Biochemist: The target is the DUF6794 domain-containing protein from Rheinheimera pacifica, with this sequence: MNKVSMLVLAVFLSISMQAFGNAEDKSEEKLPQTLEQAVDRIVSNLKEDDKSTVKNTPFNNLIQYHHGWGTGIRNSFGLWGRNKELTVSICGPDECHPDDASMEIIYGVWNKLNGNDTRYKPNTEQP

The starting minibinder is: SKIEKIILIIIAINNMKQAKSYIAKYEKKEKQKFDFTKEDEKRLKILKLMYEINKYLLIKALKMPD

Predicted complex (target, then binder):
């Protein structure tokens, strides 16, 4: 490859890097505003192995995802006040703590992967 | 020319720095359980490719005659 071709490629890559950064920085996609939208977005983006892991997690063990996965959900979906519509959709007009809202989303993902209604809660009165 | 060589080196180094910054961000995200999406995986692969192409250009530029 000659000097001119290498310069053109380098400039193209520099421009592509800036476009990559702009798309990354722009919250161009509207945040999900309903529990169903949040759940559907997560399910559509999960890798197949991760779907299998979540699907096969017993319902009572889903709390184990609170700090890792749940933290990402709380921050990325604006549950700290930026996305009040989503919080109201999950918890009602009185809202709820982001910790509780993110767990409802995780339960919703589990339900969708298991073919249940989004808000289904298994009867778990026994340990 | 010497000018072309210098410009290519500067551009390649800058592109590598930018790519490395994004790669670090995505690799940190990759460590989070279930938080690394199909799209994130694709973006990380593209970024690593961009880094390697610019590294190749840098090596070539350093060998260019003035």
């Amino acid at each position: 490859m000659n000097k001119v071709s290498m310069l053109v490629l380098a400039v193209f890559l520099s421009i592509s890097m800036q476009a990559f950064g702009n798309a990354e920085d722009k919250s161009e996609e509207k945040l999900p505003q309903t529990l169903e939208q949040a759940v559907d977005r997560i399910v559509s983006n999960l890798k197949e192995d991760d779907k299998s892991t979540v699907k096969n997690t017993p319902f009572n063990n889903l709390i184990q995802y609170h700090h890792g996965w749940g933290t990402g959900i709380r921050n990325s979906f604006g549950l700290w006040g930026r996305n009040k519509e989503l919080t109201v959709s999950i918890c009602g007009p009185d809202e709820c703590h982001p910790d509780d809202a993110s767990m409802e989303i995780i339960y919703g993902v589990w339900n969708k992967l298991n073919g249940n209604d989004t808000r289904y809660k298994p009867n778990t009165e026994q340990p | 020319s010497k000018i072309e060589k210098i410009i290519l080196i500067i551009i390649a180094i800058n592109n590598m720095k930018q790519a490395k910054s994004y790669i670090a961000k995505y690799e940190k995200k990759e460590k989070q359980k279930f938080d690394f999406t199909k799209e994130d995986e694709k973006r990380l692969k593209i970024l690593k490719l961009m880094y390697e192409i610019n590294k190749y250009l840098l090596i070539k530029a350093l060998k260019m005659p003035d």

Structural biologist: The structures and binding effects here are all model predictions, so experiments might show something different.

Biochemist: With the starting design as the template, what does Y26H do?

Structural biologist: Tyr26, in the binder's first helix, hydrogen-bonds to target Glu24. The mutation is predicted to impair binding, and no reliable bound arrangement emerges. Histidine is shorter and may not reach the carboxylate as the tyrosine hydroxyl does.

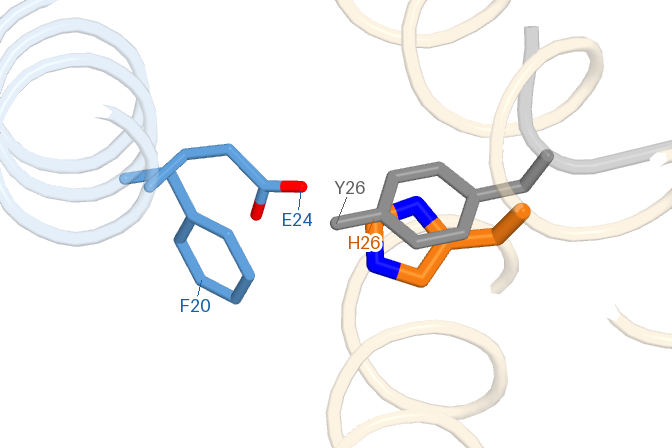
Y26H is shown near target Phe20 and Glu24, with the old side chain gray, the new one orange and target residues blue. Dashes in these pictures mark polar contacts in a single prediction; some don't hold up in repeat predictions, and the text doesn't count them.

Biochemist: What about E4T together with E41L?

Structural biologist: Binder Glu4 rests against target Leu7, while Glu41, in the binder's second helix, grazes target Lys47. The pair is predicted to be tolerated, without a gain, so the template stays. Thr4 still meets Leu7, suggesting that this contact needs no charge, and Leu41 has no steady partner.

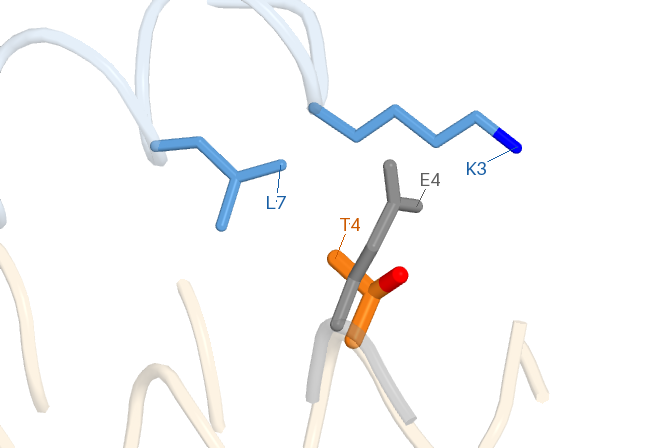
E4T is shown with target Lys3 and Leu7.

Biochemist: And F34L, in the loop between the binder's helices?

Structural biologist: Phe34 sits among target Asp50, Thr53, Val54, Tyr65 and Trp69. Leucine is predicted to improve binding and enters the template. It keeps these contacts except Thr53, and its backbone gains a hydrogen bond to Trp69. A smaller hydrophobic side chain may let the loop settle more closely into this partly aromatic pocket.

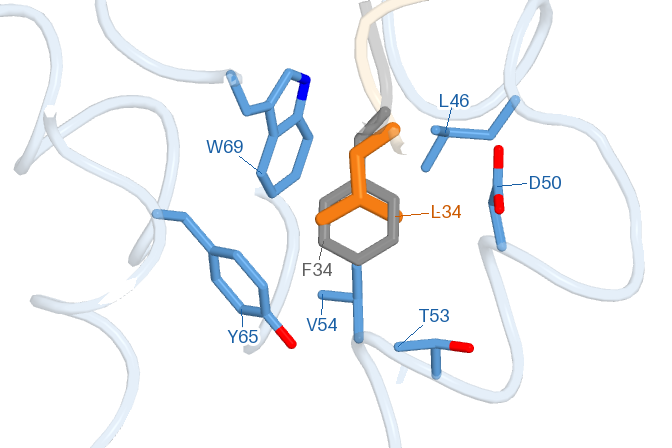
F34L is shown among target Asp50, Thr53, Val54, Tyr65 and Trp69.

Biochemist: What happens next door, with D35S?

Structural biologist: Binder Asp35 only brushes target Trp69 and Gly72. Serine is predicted to be tolerated, but is not adopted. It remains peripheral, by target Gly68 and Trp69. The binder loses the Leu34 hydrogen bond and its Arg43 salt bridge to target Glu24, perhaps offset by a new hydrogen bond from its Lys38 to the backbone of target Ser44.

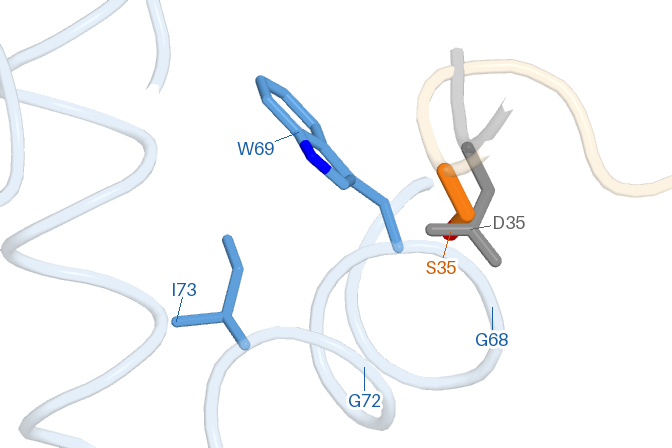
D35S is shown beside target Gly68, Trp69 and Gly72.

Biochemist: How does M50L fare?

Structural biologist: Met50, midway along the binder's second helix, lies against target Ser16 and Met17. The mutation is predicted to be severely damaging, and the binder can no longer be placed with confidence. Both side chains are hydrophobic, so shape is the likely issue: branched leucine may not fit where the longer, flexible methionine does.

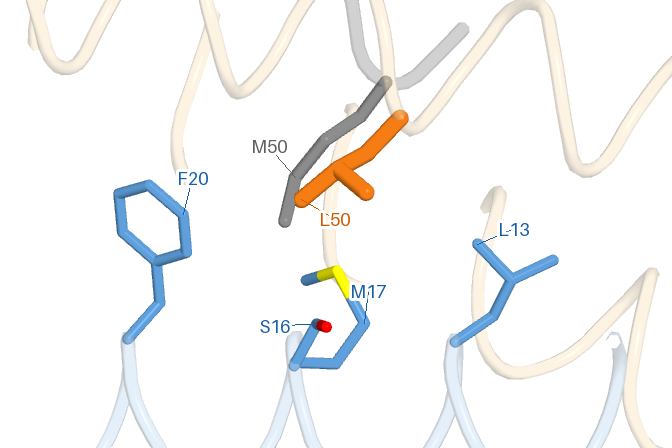
M50L is shown with target Leu13, Ser16, Met17 and Phe20.

Biochemist: And M64S, in the binder's tail?

Structural biologist: Met64 touches target Lys3 and Met6. Serine is predicted to be tolerated, leaving the template as it is. Ser64 and the backbone of binder Pro65 both hydrogen-bond to Lys3, so polar contacts seem to make up for the lost packing.

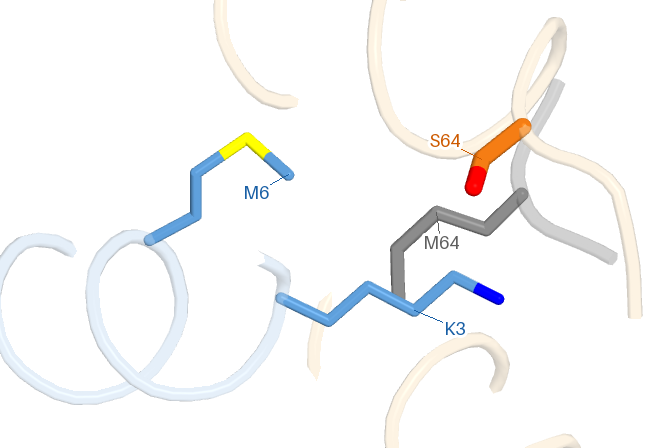
M64S is shown beside target Lys3 and Met6.

Biochemist: What does L57Y do?

Structural biologist: Leu57, in the binder's second helix, nestles against target Met6, Leu9 and Ala10. Tyrosine is predicted to impair binding. It contacts target Leu9 and Leu13, and binder Asn15 loses its hydrogen bond to the Ala10 backbone. The ring may be too bulky here, nudging the helices out of alignment.

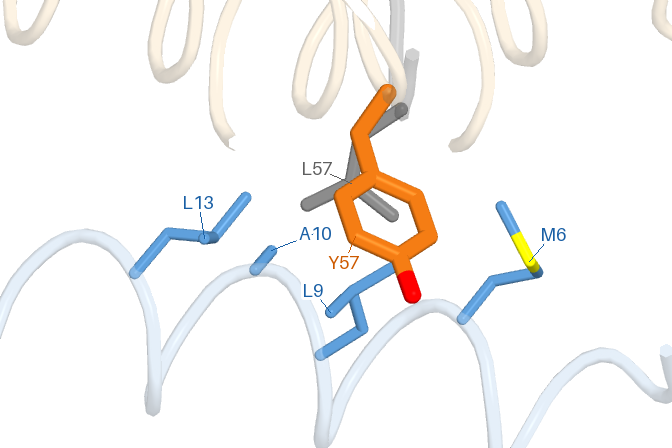
L57Y is shown with target Met6, Leu9, Ala10 and Leu13.

Biochemist: What about L57A with K60V?

Structural biologist: Binder Lys60 shares target Met6 with Leu57. This variant is predicted to be strongly damaging, with no convincing bound structure. Shortening both side chains probably leaves that hydrophobic stretch of the target uncovered, though their separate effects are unknown.

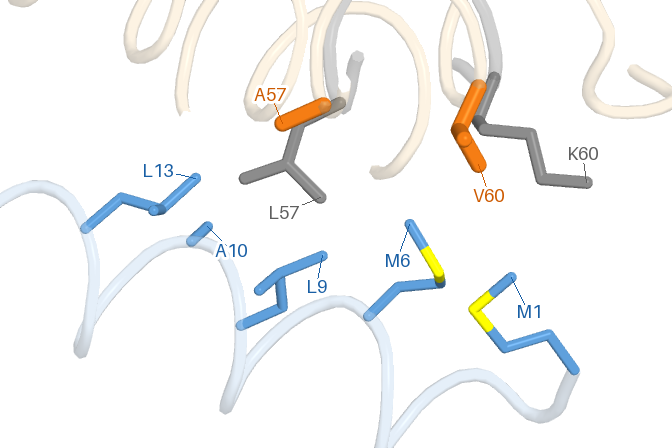
L57A and K60V are shown near target Met6, Leu9, Ala10 and Leu13.

Biochemist: And L57M by itself?

Structural biologist: It replaces the same leucine against target Met6, Leu9 and Ala10, and is predicted to impair binding. Met57 meets target Ala10 and Leu13, while binder Asn15 again loses its hydrogen bond. Hydrophobicity alone appears insufficient, and leucine's compact, branched shape may be what fits.

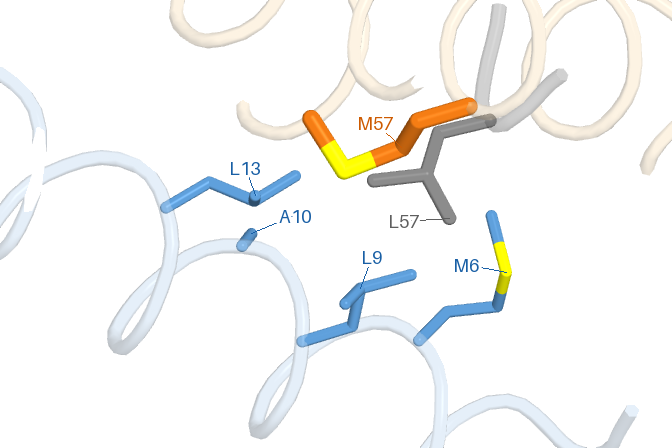
L57M is shown among target Met6, Leu9, Ala10 and Leu13.

Biochemist: How does E41L behave alone?

Structural biologist: Binder Glu41 makes only glancing contact with target Lys47. The mutation is predicted to be severely damaging, leaving the binder's placement uncertain. Lost charge attraction could contribute, but the same mutation is tolerated alongside E4T in the starting design. The contacts do not explain the difference.

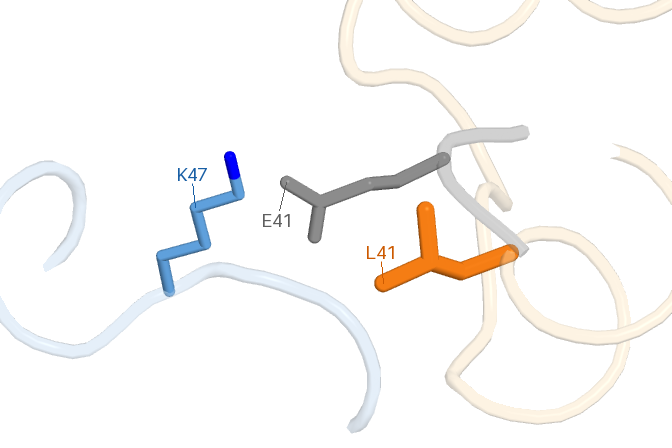
E41L is shown beside target Lys47.

Biochemist: What does M64D give?

Structural biologist: The template still has Met64 against target Lys3 and Met6. Aspartate is predicted to be tolerated, and is not carried forward. It gives up Met6 but stays against Lys3 and forms a salt bridge with it, apparently an even trade, as with serine.

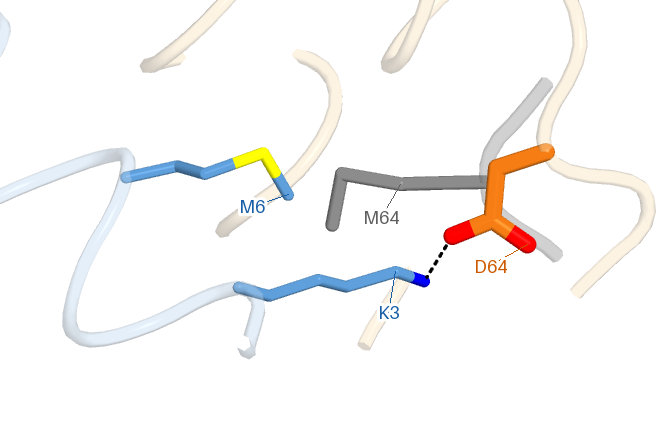
M64D is shown with target Lys3 and Met6.

Biochemist: And R43K combined with M64S?

Structural biologist: Arg43, in the binder's second helix, leans on target Phe20 and forms a salt bridge with target Glu24, while Met64 has the contacts just described. The pair is predicted to be advantageous, and both mutations join the template. Lys43 keeps arginine's partners, and the tail again hydrogen-bonds to target Lys3. Binder Tyr22 and Leu47 gain contact with target Glu24 and Met17, respectively. Since M64S alone is neutral, the gain probably comes from lysine or from the combination, perhaps through closer packing nearby.

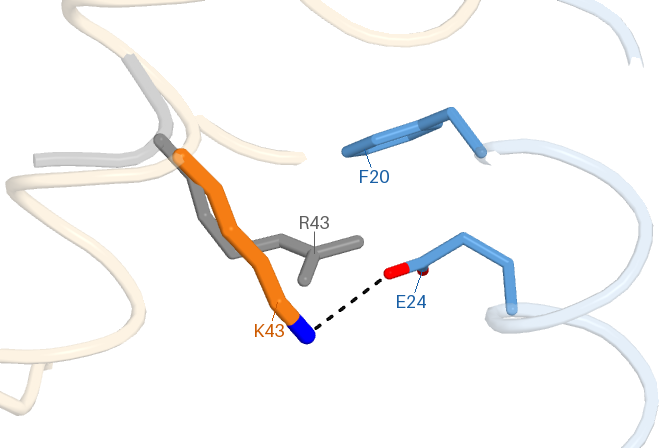
R43K is shown with target Phe20 and Glu24.

Biochemist: From there, what about D35E with K43P?

Structural biologist: Binder Asp35 skims target Trp69 and Gly72, and Lys43 engages target Phe20 and Glu24. This variant is predicted to impair binding greatly. Glu35 now rests on Trp69 and Pro43 still meets Phe20, but the salt bridge disappears, and binder Tyr22 and Tyr26 lose packing against Glu24. Proline lacks the charge and can distort a helix, making it the likelier cause, though neither mutation is isolated.

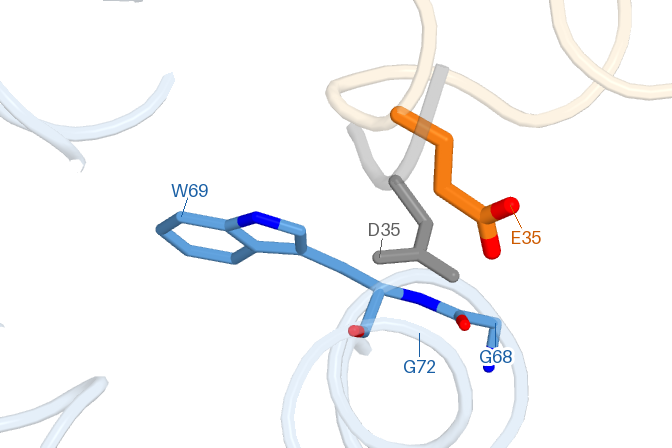
D35E is shown near target Gly68, Trp69 and Gly72.

Biochemist: What does K33P do?

Structural biologist: Lys33, in the binder's loop, has only a faint contact with target Trp69. Proline is predicted to improve binding and becomes part of the template. Pro33 has no lasting contact with the target, so direct interactions do not explain the gain. It may stiffen the loop in a shape that presents neighboring Leu34 to its pocket.

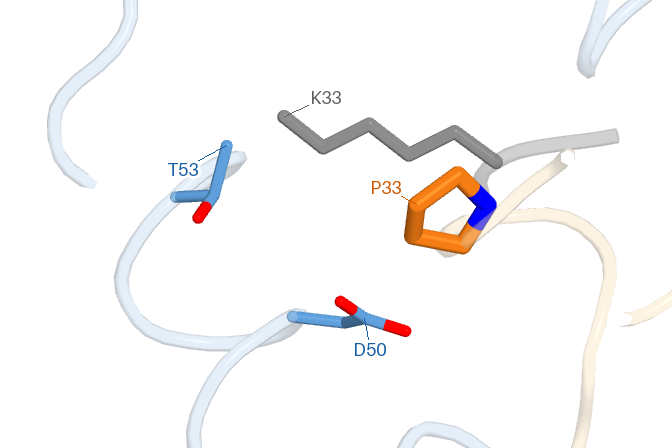
K33P is shown with target Asp50 and Thr53.

Biochemist: How about Y22K with S64M?

Structural biologist: Tyr22, in the binder's first helix, spans target Met17, Phe20 and Glu24, and Ser64 hydrogen-bonds to target Lys3. The pair is predicted to be highly damaging. Lys22 hardly reaches Met17, while Met64 recovers its earlier contacts. Methionine and serine perform alike at position 64 in an earlier template, so losing the broad aromatic surface of Tyr22 is the more plausible cause.

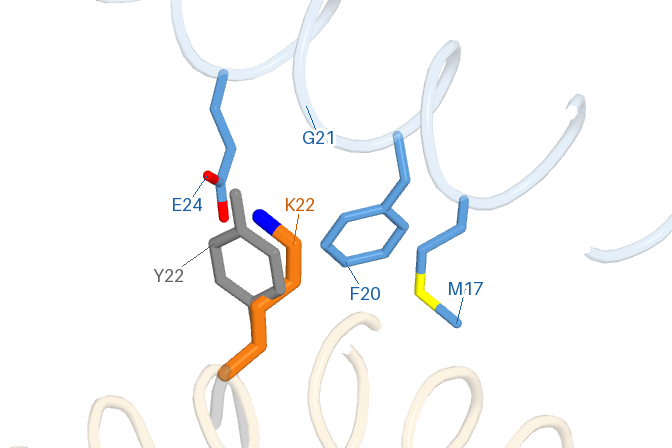
Y22K is shown with target Met17, Phe20, Gly21 and Glu24.

Biochemist: And L34I with K43R?

Structural biologist: Binder Leu34 occupies the pocket by target Tyr65 and Trp69, and Lys43 contacts target Phe20 and Glu24. Together the mutations are predicted to impair binding sharply, and no dependable complex emerges. Isoleucine branches next to the backbone and might disturb the loop's hydrogen bond to Trp69, while arginine may undo the earlier gain. Their contributions cannot be separated.

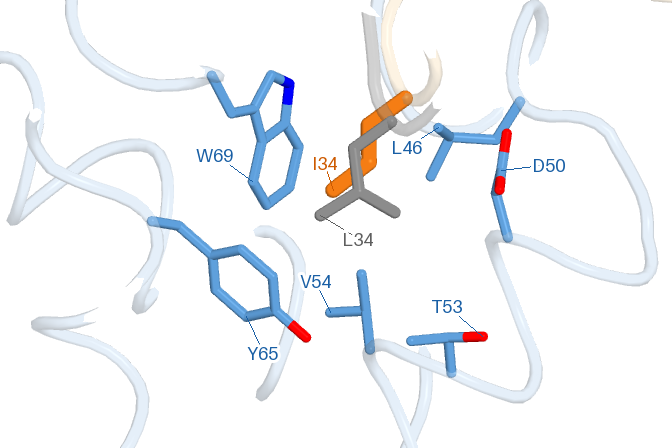
L34I is shown among target Asp50, Thr53, Val54, Tyr65 and Trp69.

Biochemist: What about K38M with L57M?

Structural biologist: Lys38, early in the binder's second helix, shares a backbone hydrogen bond with target Asn45 and lies along target Asn45, Leu46 and Lys47. It also forms a salt bridge with target Glu48, though the target's like-charged Lys51 is close. Binder Leu57 covers target Met6, Leu9 and Ala10. The variant is predicted to be damaging. Met38 retains only Lys47, whereas Met57 keeps leucine's partners this time. The lost polar contacts may matter, but L57M alone is already unfavorable in an earlier template, so K38M cannot be singled out.

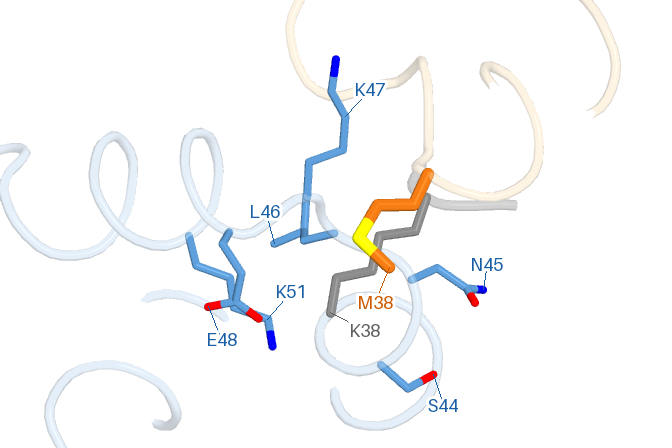
K38M is shown with target Asn45, Leu46, Lys47, Glu48 and Lys51.

Biochemist: Which design comes out best overall?

Structural biologist: The template carrying K33P, F34L, R43K and M64S is predicted to bind far better than the start, with a confidently modelled interface. Its sequence is: SKIEKIILIIIAINNMKQAKSYIAKYEKKEKQPLDFTKEDEKKLKILKLMYEINKYLLIKALKSPD

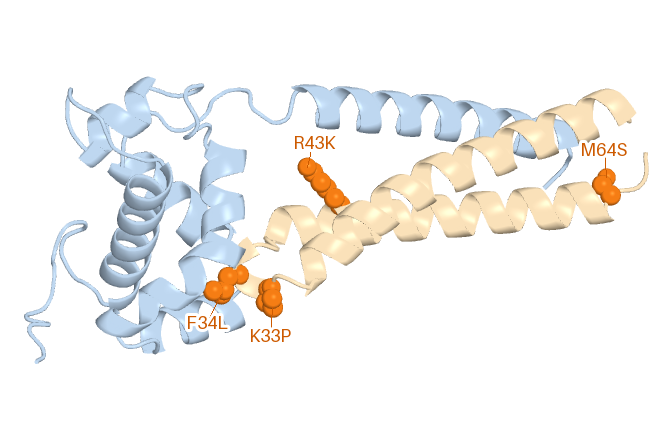
The whole final complex is shown with the target pale blue, the binder pale orange and the side chains that differ from the start as orange spheres.

Biochemist: So what does this target want from a binder?

Structural biologist: The predictions favor a largely hydrophobic face along the target helix from Met6 to Phe20, supplied by binder Ile7, Leu8, Ile11, Tyr22, Leu47, Met50, Ile53 and Leu57, with a hydrogen bond from binder Asn15. Shape appears to count, with methionine preferred at 50, leucine at 57 and probably an aromatic ring at 22. Around target Glu24, they favor hydrogen-bond donors and positive charge, provided by binder Lys25, Tyr26 and Lys43.

In the binder's loop, they favor leucine at 34 for the pocket by target Tyr65 and Trp69, preceded by proline. Binder Lys38 and Glu41 seem worth keeping, on less clear evidence, while position 64 accepts methionine, serine or aspartate. The predictions argue against histidine at 26, against shortening 57 and 60 together, and probably against lysine at 22 or proline at 43. They also discourage treating hydrophobic side chains as interchangeable, since swapping leucine and methionine is expected to weaken binding at both 50 and 57.